# Substitutions in a minibinder against 30S ribosomal protein S3Ae

The binder covered a surface of 30S ribosomal protein S3Ae where helices, strands and loops meet, a patch rich in arginine and lysine with nonpolar side chains among them. The starting design, a 72-residue minibinder, lay against it mainly through its second and third helices.

Target sequence: MVKKLKGKTWYNLVAPKMFDSKVLGKTPAGDSDTIIGRTVEVSIINLLNNPSKYYLKFKFKGVKIEETKVITEFAGLVCLRDYISRMVRHGVRRIDTVQDLTTEDKKKVRVKTLTLISKRARKEVEVTMRKFIKDGIKERVESMKLDDFLSKLLDDSLKRELLTKGNKIYPIRAFEVIKIERLD

Starting binder sequence: GEEEEQARIEALRARLLAILERYIAQFPEDINFYFEQMQPGVQSADTLEQLEAQEESIEEQYEMSLEELAAQ

All structures and outcomes here were predicted computationally, and none was tested by experiment. Each step changed the running best, initially the starting design, and substitutions always refer to binder positions.

## Step 1: M38E

M38E was predicted to be unfavorable for binding. M38, in helix 2, had rested against target R173. Glutamate could in principle pair with that arginine, but the variant had no reliable placement on the target, suggesting that methionine's nonpolar packing suited the spot better. M38 was kept.

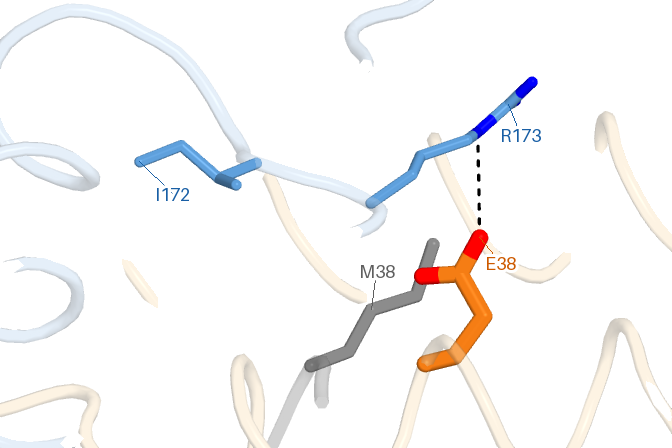
M38E beside target I172 and R173, with the old side chain in gray, the new one in orange and target residues in blue. These views use one predicted model apiece and draw its polar contacts as dashes; the text follows the consensus of the predictions, so the two can differ.

## Step 2: I31Y and Q50H

Together, I31Y and Q50H pushed predicted binding sharply downward. Binder loop residue I31 had made no lasting contact, and Q50 in helix 3 had only grazed target K168. The variant's binding mode was uncertain, and these sparse contacts did not explain the loss. Both substitutions were dropped.

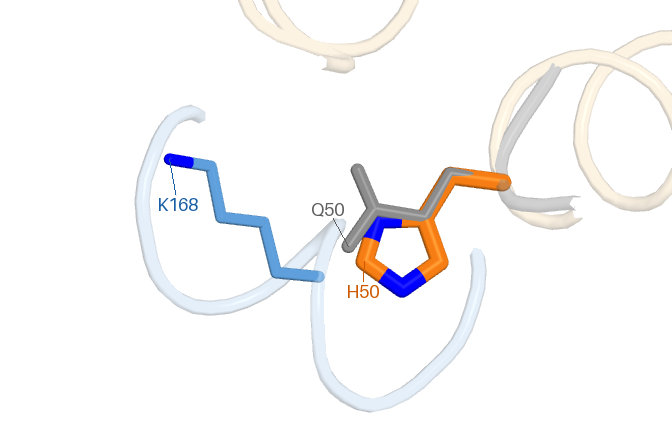
Q50H near target K168, with the variant laid onto the earlier design's pose.

## Step 3: Y34D

With Y34D in place, modelled binding fell. Y34, in helix 2, had lain against target R89, and the variant found no dependable pose. Aspartate complements arginine's charge, but probably could not replace the reach and broad face of the ring. The starting design remained the running best.

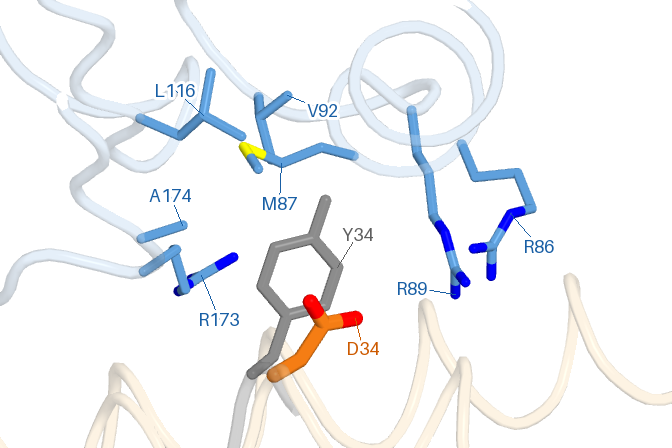
Y34D overlaid on the earlier pose, among target residues including M87, R89 and R173.

## Step 4: I31V and E68Y

Relative to the running best, I31V with E68Y made a far better predicted binder. Valine at loop position 31, like isoleucine, had no persistent target contact. In helix 3, Y68 packed against target R89 as E68 had. Elsewhere, the backbone of binder S44 gained a hydrogen bond to target K168, and binder Q54 gained one to target N167.

An aromatic ring may offer arginine a better packing surface, but neither substitution was tested alone, so the gain belonged to the pair. Both were carried forward.

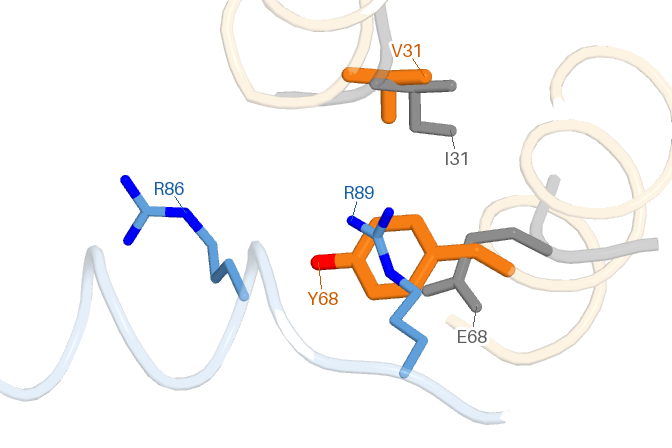
E68Y and I31V, shown with target R86 and R89.

## Step 5: Y68E and L69I

The Y68E and L69I variant, set against the running best, was a much weaker binder in the prediction. It removed the ring lying against target R89 and altered the next residue of helix 3, which had no stable contact. The complex could not be placed with confidence. This fitted a useful role for Y68, although L69I may also have contributed. Neither was kept.

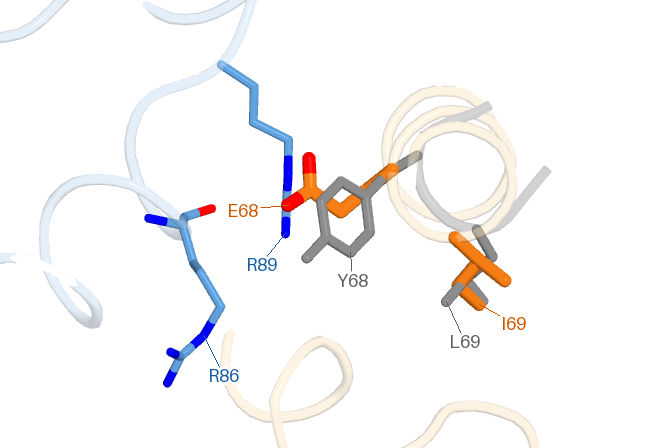
Y68E and L69I superimposed on the earlier pose, with target R86 and R89.

## Step 6: E60Q

Predicted affinity for the E60Q variant went down steeply. E60, in helix 3, had formed salt bridges with target R120 and R173 and a hydrogen bond with target S118. Glutamine is similar in size and can still hydrogen-bond, yet no convincing pose emerged. The negative charge therefore seemed to be what mattered, and E60 stayed.

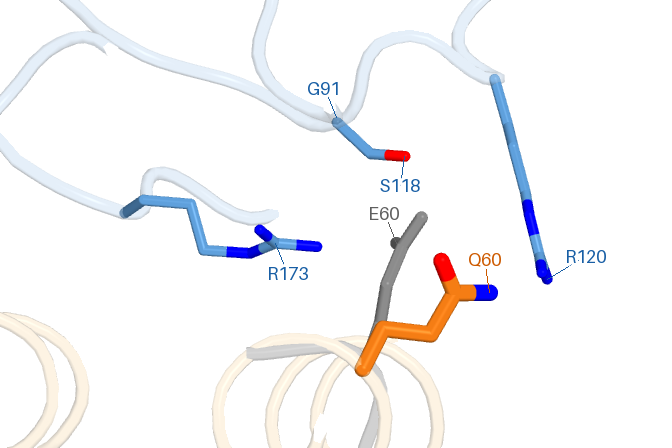
E60Q laid onto the earlier pose, near target S118, R120 and R173.

## Step 7: Y34E

Y34E was strongly unfavorable for computed binding. In the running best, Y34 packed against target M87 and R173 and hydrogen-bonded to the backbone of that methionine. Glutamate left the binder without a reliable placement. Both acidic replacements had now fared worse, suggesting that this position needed tyrosine's ring, and perhaps its hydroxyl, despite the nearby arginines. Y34 was retained.

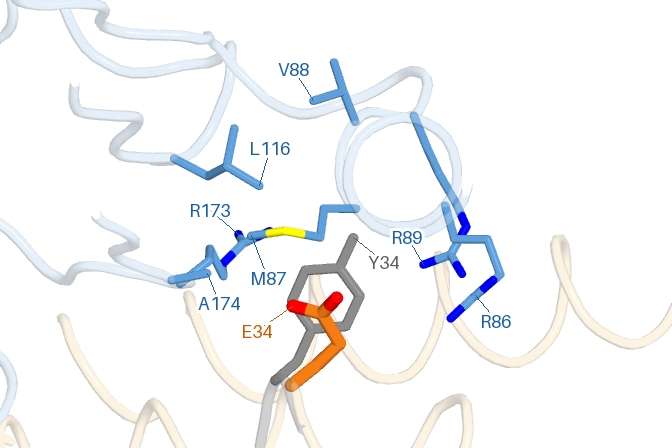
Y34E overlaid on the earlier pose, with target residues including M87, R89 and R173.

## Step 8: D46L and E60L

D46L and E60L drove expected binding far downward. Binder loop residue D46 had formed a salt bridge with target K168, while E60 had paired with target R120 and R173. Leucine can make none of these charge pairs, a likely reason why the pose became uncertain. The share due to D46L could not be separated, and both were discarded.

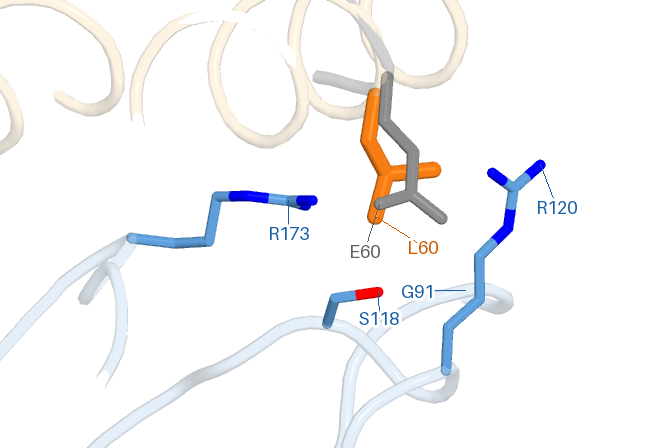
E60L placed on the earlier pose, beside target S118, R120 and R173.

## Step 9: D46P and Y68T

With D46P and Y68T in place, predicted binding fell a long way, and no trustworthy pose remained. Proline removed the charge facing target K168 and may have constrained the binder's loop, while threonine offered target R89 much less surface than tyrosine. Either could have caused the loss. The running best was unchanged.

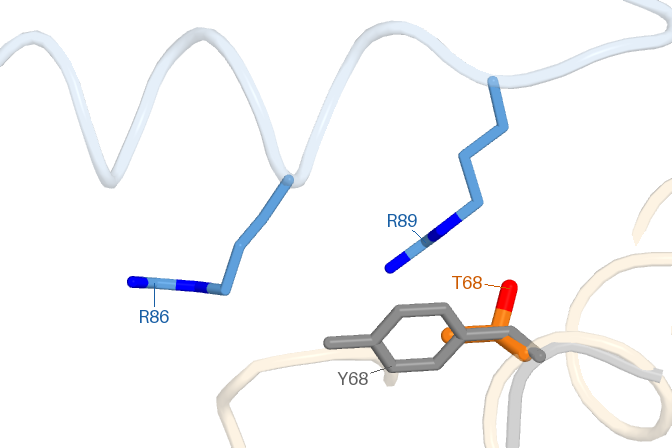
Y68T superimposed on the earlier pose, near target R86 and R89.

## Step 10: D30E and D46H

Compared with the running best, D30E and D46H made a far poorer modelled binder. Binder loop residue D30 had packed against target R86, which the longer E30 only brushed. H46 made just glancing contact with target K168 in place of the salt bridge. Binder S44 also lost its hydrogen bonds to target T164 and K168. Loosening around position 46 was a plausible cause, though D30E could not be excluded. Neither was adopted.

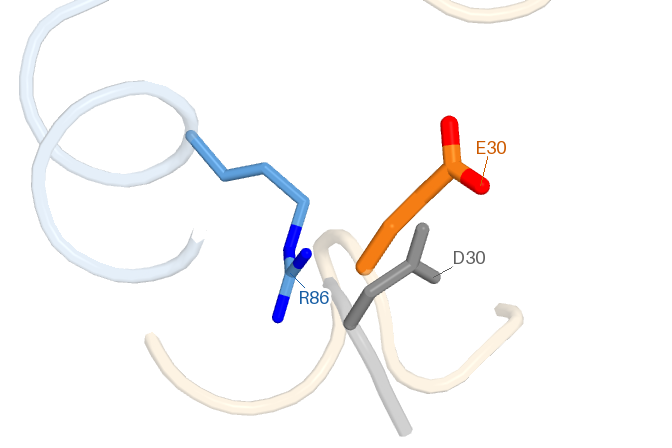
D30E beside target R86.

## Step 11: E60W and Q61W

The E60W and Q61W variant was predicted to bind much more weakly than the running best. These helix 3 neighbors had both held target R173, E60 through a salt bridge and Q61 through a hydrogen bond and packing. Adjacent tryptophans removed the charge and probably crowded this polar site, although the variant's pose was too uncertain to show it. Both were rejected.

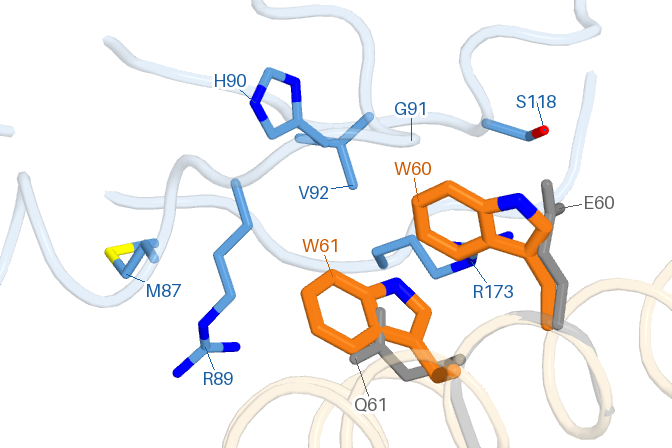
E60W and Q61W laid onto the earlier pose, with target residues including G91, S118 and R173.

## Step 12: S57D

Predicted affinity for the S57D variant went down. S57, in helix 3, had touched target P171 and hydrogen-bonded to target R173. Aspartate kept the proline contact and formed salt bridges with target R120 and R173, so the contacts alone did not explain the decline. It may have competed with binder E60 for the same arginines, or paid a cost for shedding water. S57 stayed.

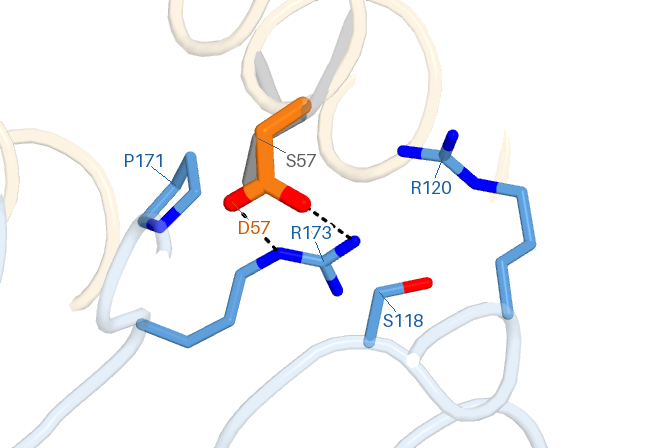
S57D among target S118, R120, P171 and R173.

## Step 13: P40V and Q50K

P40V with Q50K was unfavorable for modelled binding. In helix 2, P40 had packed against target L163, whereas V40 met target T164. In helix 3, K50 lay against target Y170 and P171, replacing glutamine's faint contact with target K168. The binder as a whole sat differently, so these contacts may have reflected a less suitable arrangement. Neither substitution could be singled out, and neither was kept.

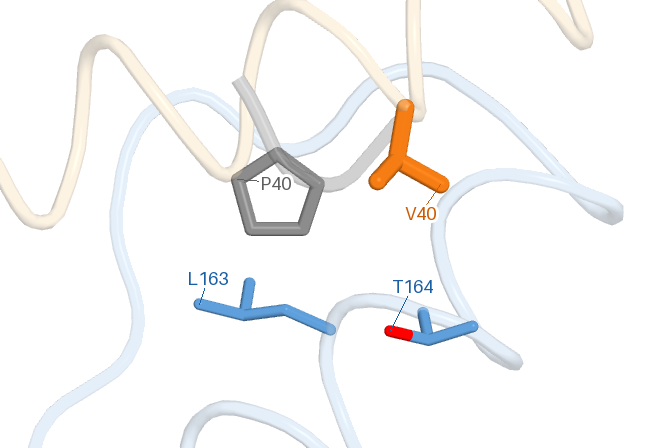
P40V next to target L163 and T164.

## Step 14: Q37I

Q37I pushed computed binding downward. Q37, in helix 2, had packed against target K159 and A174 and hydrogen-bonded to target E176 and the backbone of target F175. Isoleucine touched target L163 and A174, but its side chain cannot form hydrogen bonds.

Binder Q50 gained packing against target K168, while binder Y34, P40 and S44 lost interactions with target R173, L163 and T164, respectively. Glutamine's amide probably helped to hold helix 2 in position, and it was retained.

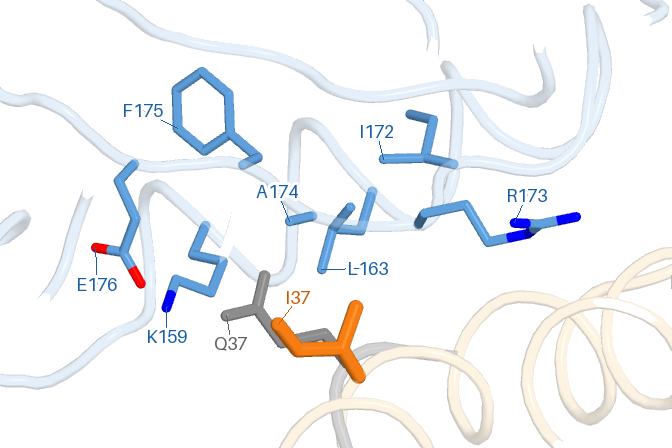
Q37I with target residues including L163, A174, F175 and E176.

## Step 15: P40F

With P40F in place, predicted binding rose. Proline had contacted only target L163, whereas phenylalanine reached K159, R160 and L163 along the target helix. The larger ring probably covered the leucine and the nonpolar stems of the basic side chains, outweighing the loss of the hydrogen bond between the backbone of binder S44 and target K168. Removing proline may also have steadied helix 2. P40F was carried forward.

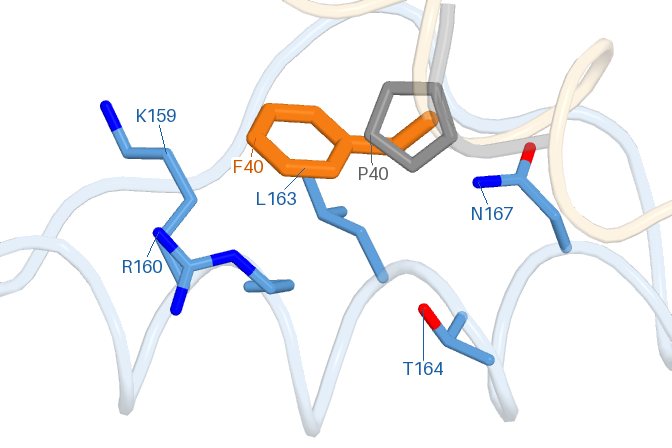
P40F alongside target K159, R160, L163, T164 and N167.

## The design with I31V, P40F and E68Y

The best design overall carried I31V, P40F and E68Y. It had a confidently modelled interface and was predicted to bind far better than the starting design.

Final binder sequence: GEEEEQARIEALRARLLAILERYIAQFPEDVNFYFEQMQFGVQSADTLEQLEAQEESIEEQYEMSLEYLAAQ

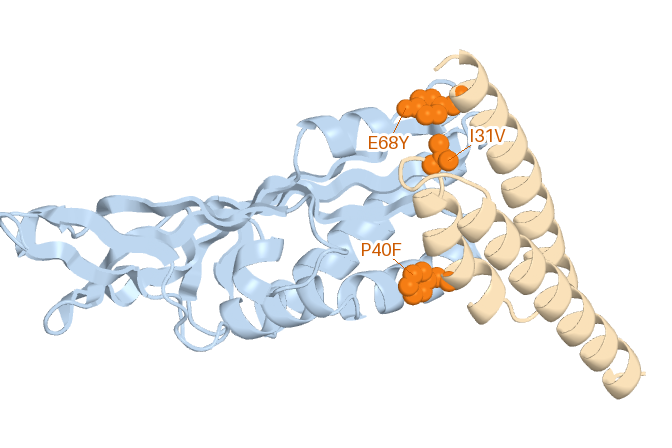
The whole final complex, with the target in pale blue, the binder in pale orange and the I31V, P40F and E68Y side chains as orange spheres.

## What this target wants from a binder

The predictions favored a precise polar fit around target R120 and R173, with a negative charge at binder position 60 and neutral hydrogen-bonding partners in S57 and Q61. They also favored binder Q37, whose amide reached target F175 and E176. An acid at binder position 46, facing target K168, appeared useful, although it was only ever changed alongside another position.

Around these polar contacts, the predictions favored large packing side chains on the binder: Y34 against target M87 and R173, M38 against target R173, and F40 across target K159, R160 and L163. Binder Y68, against target R89, was favored in combination with V31.

They disfavored removing the charge at binder position 60, replacing the amide at 37 with a nonpolar side chain, and adding acids at 34, 38 or 57. Basic as this surface was, extra negative charge at those positions lowered predicted binding, and both gains came in variants that added an aromatic ring beside a target arginine.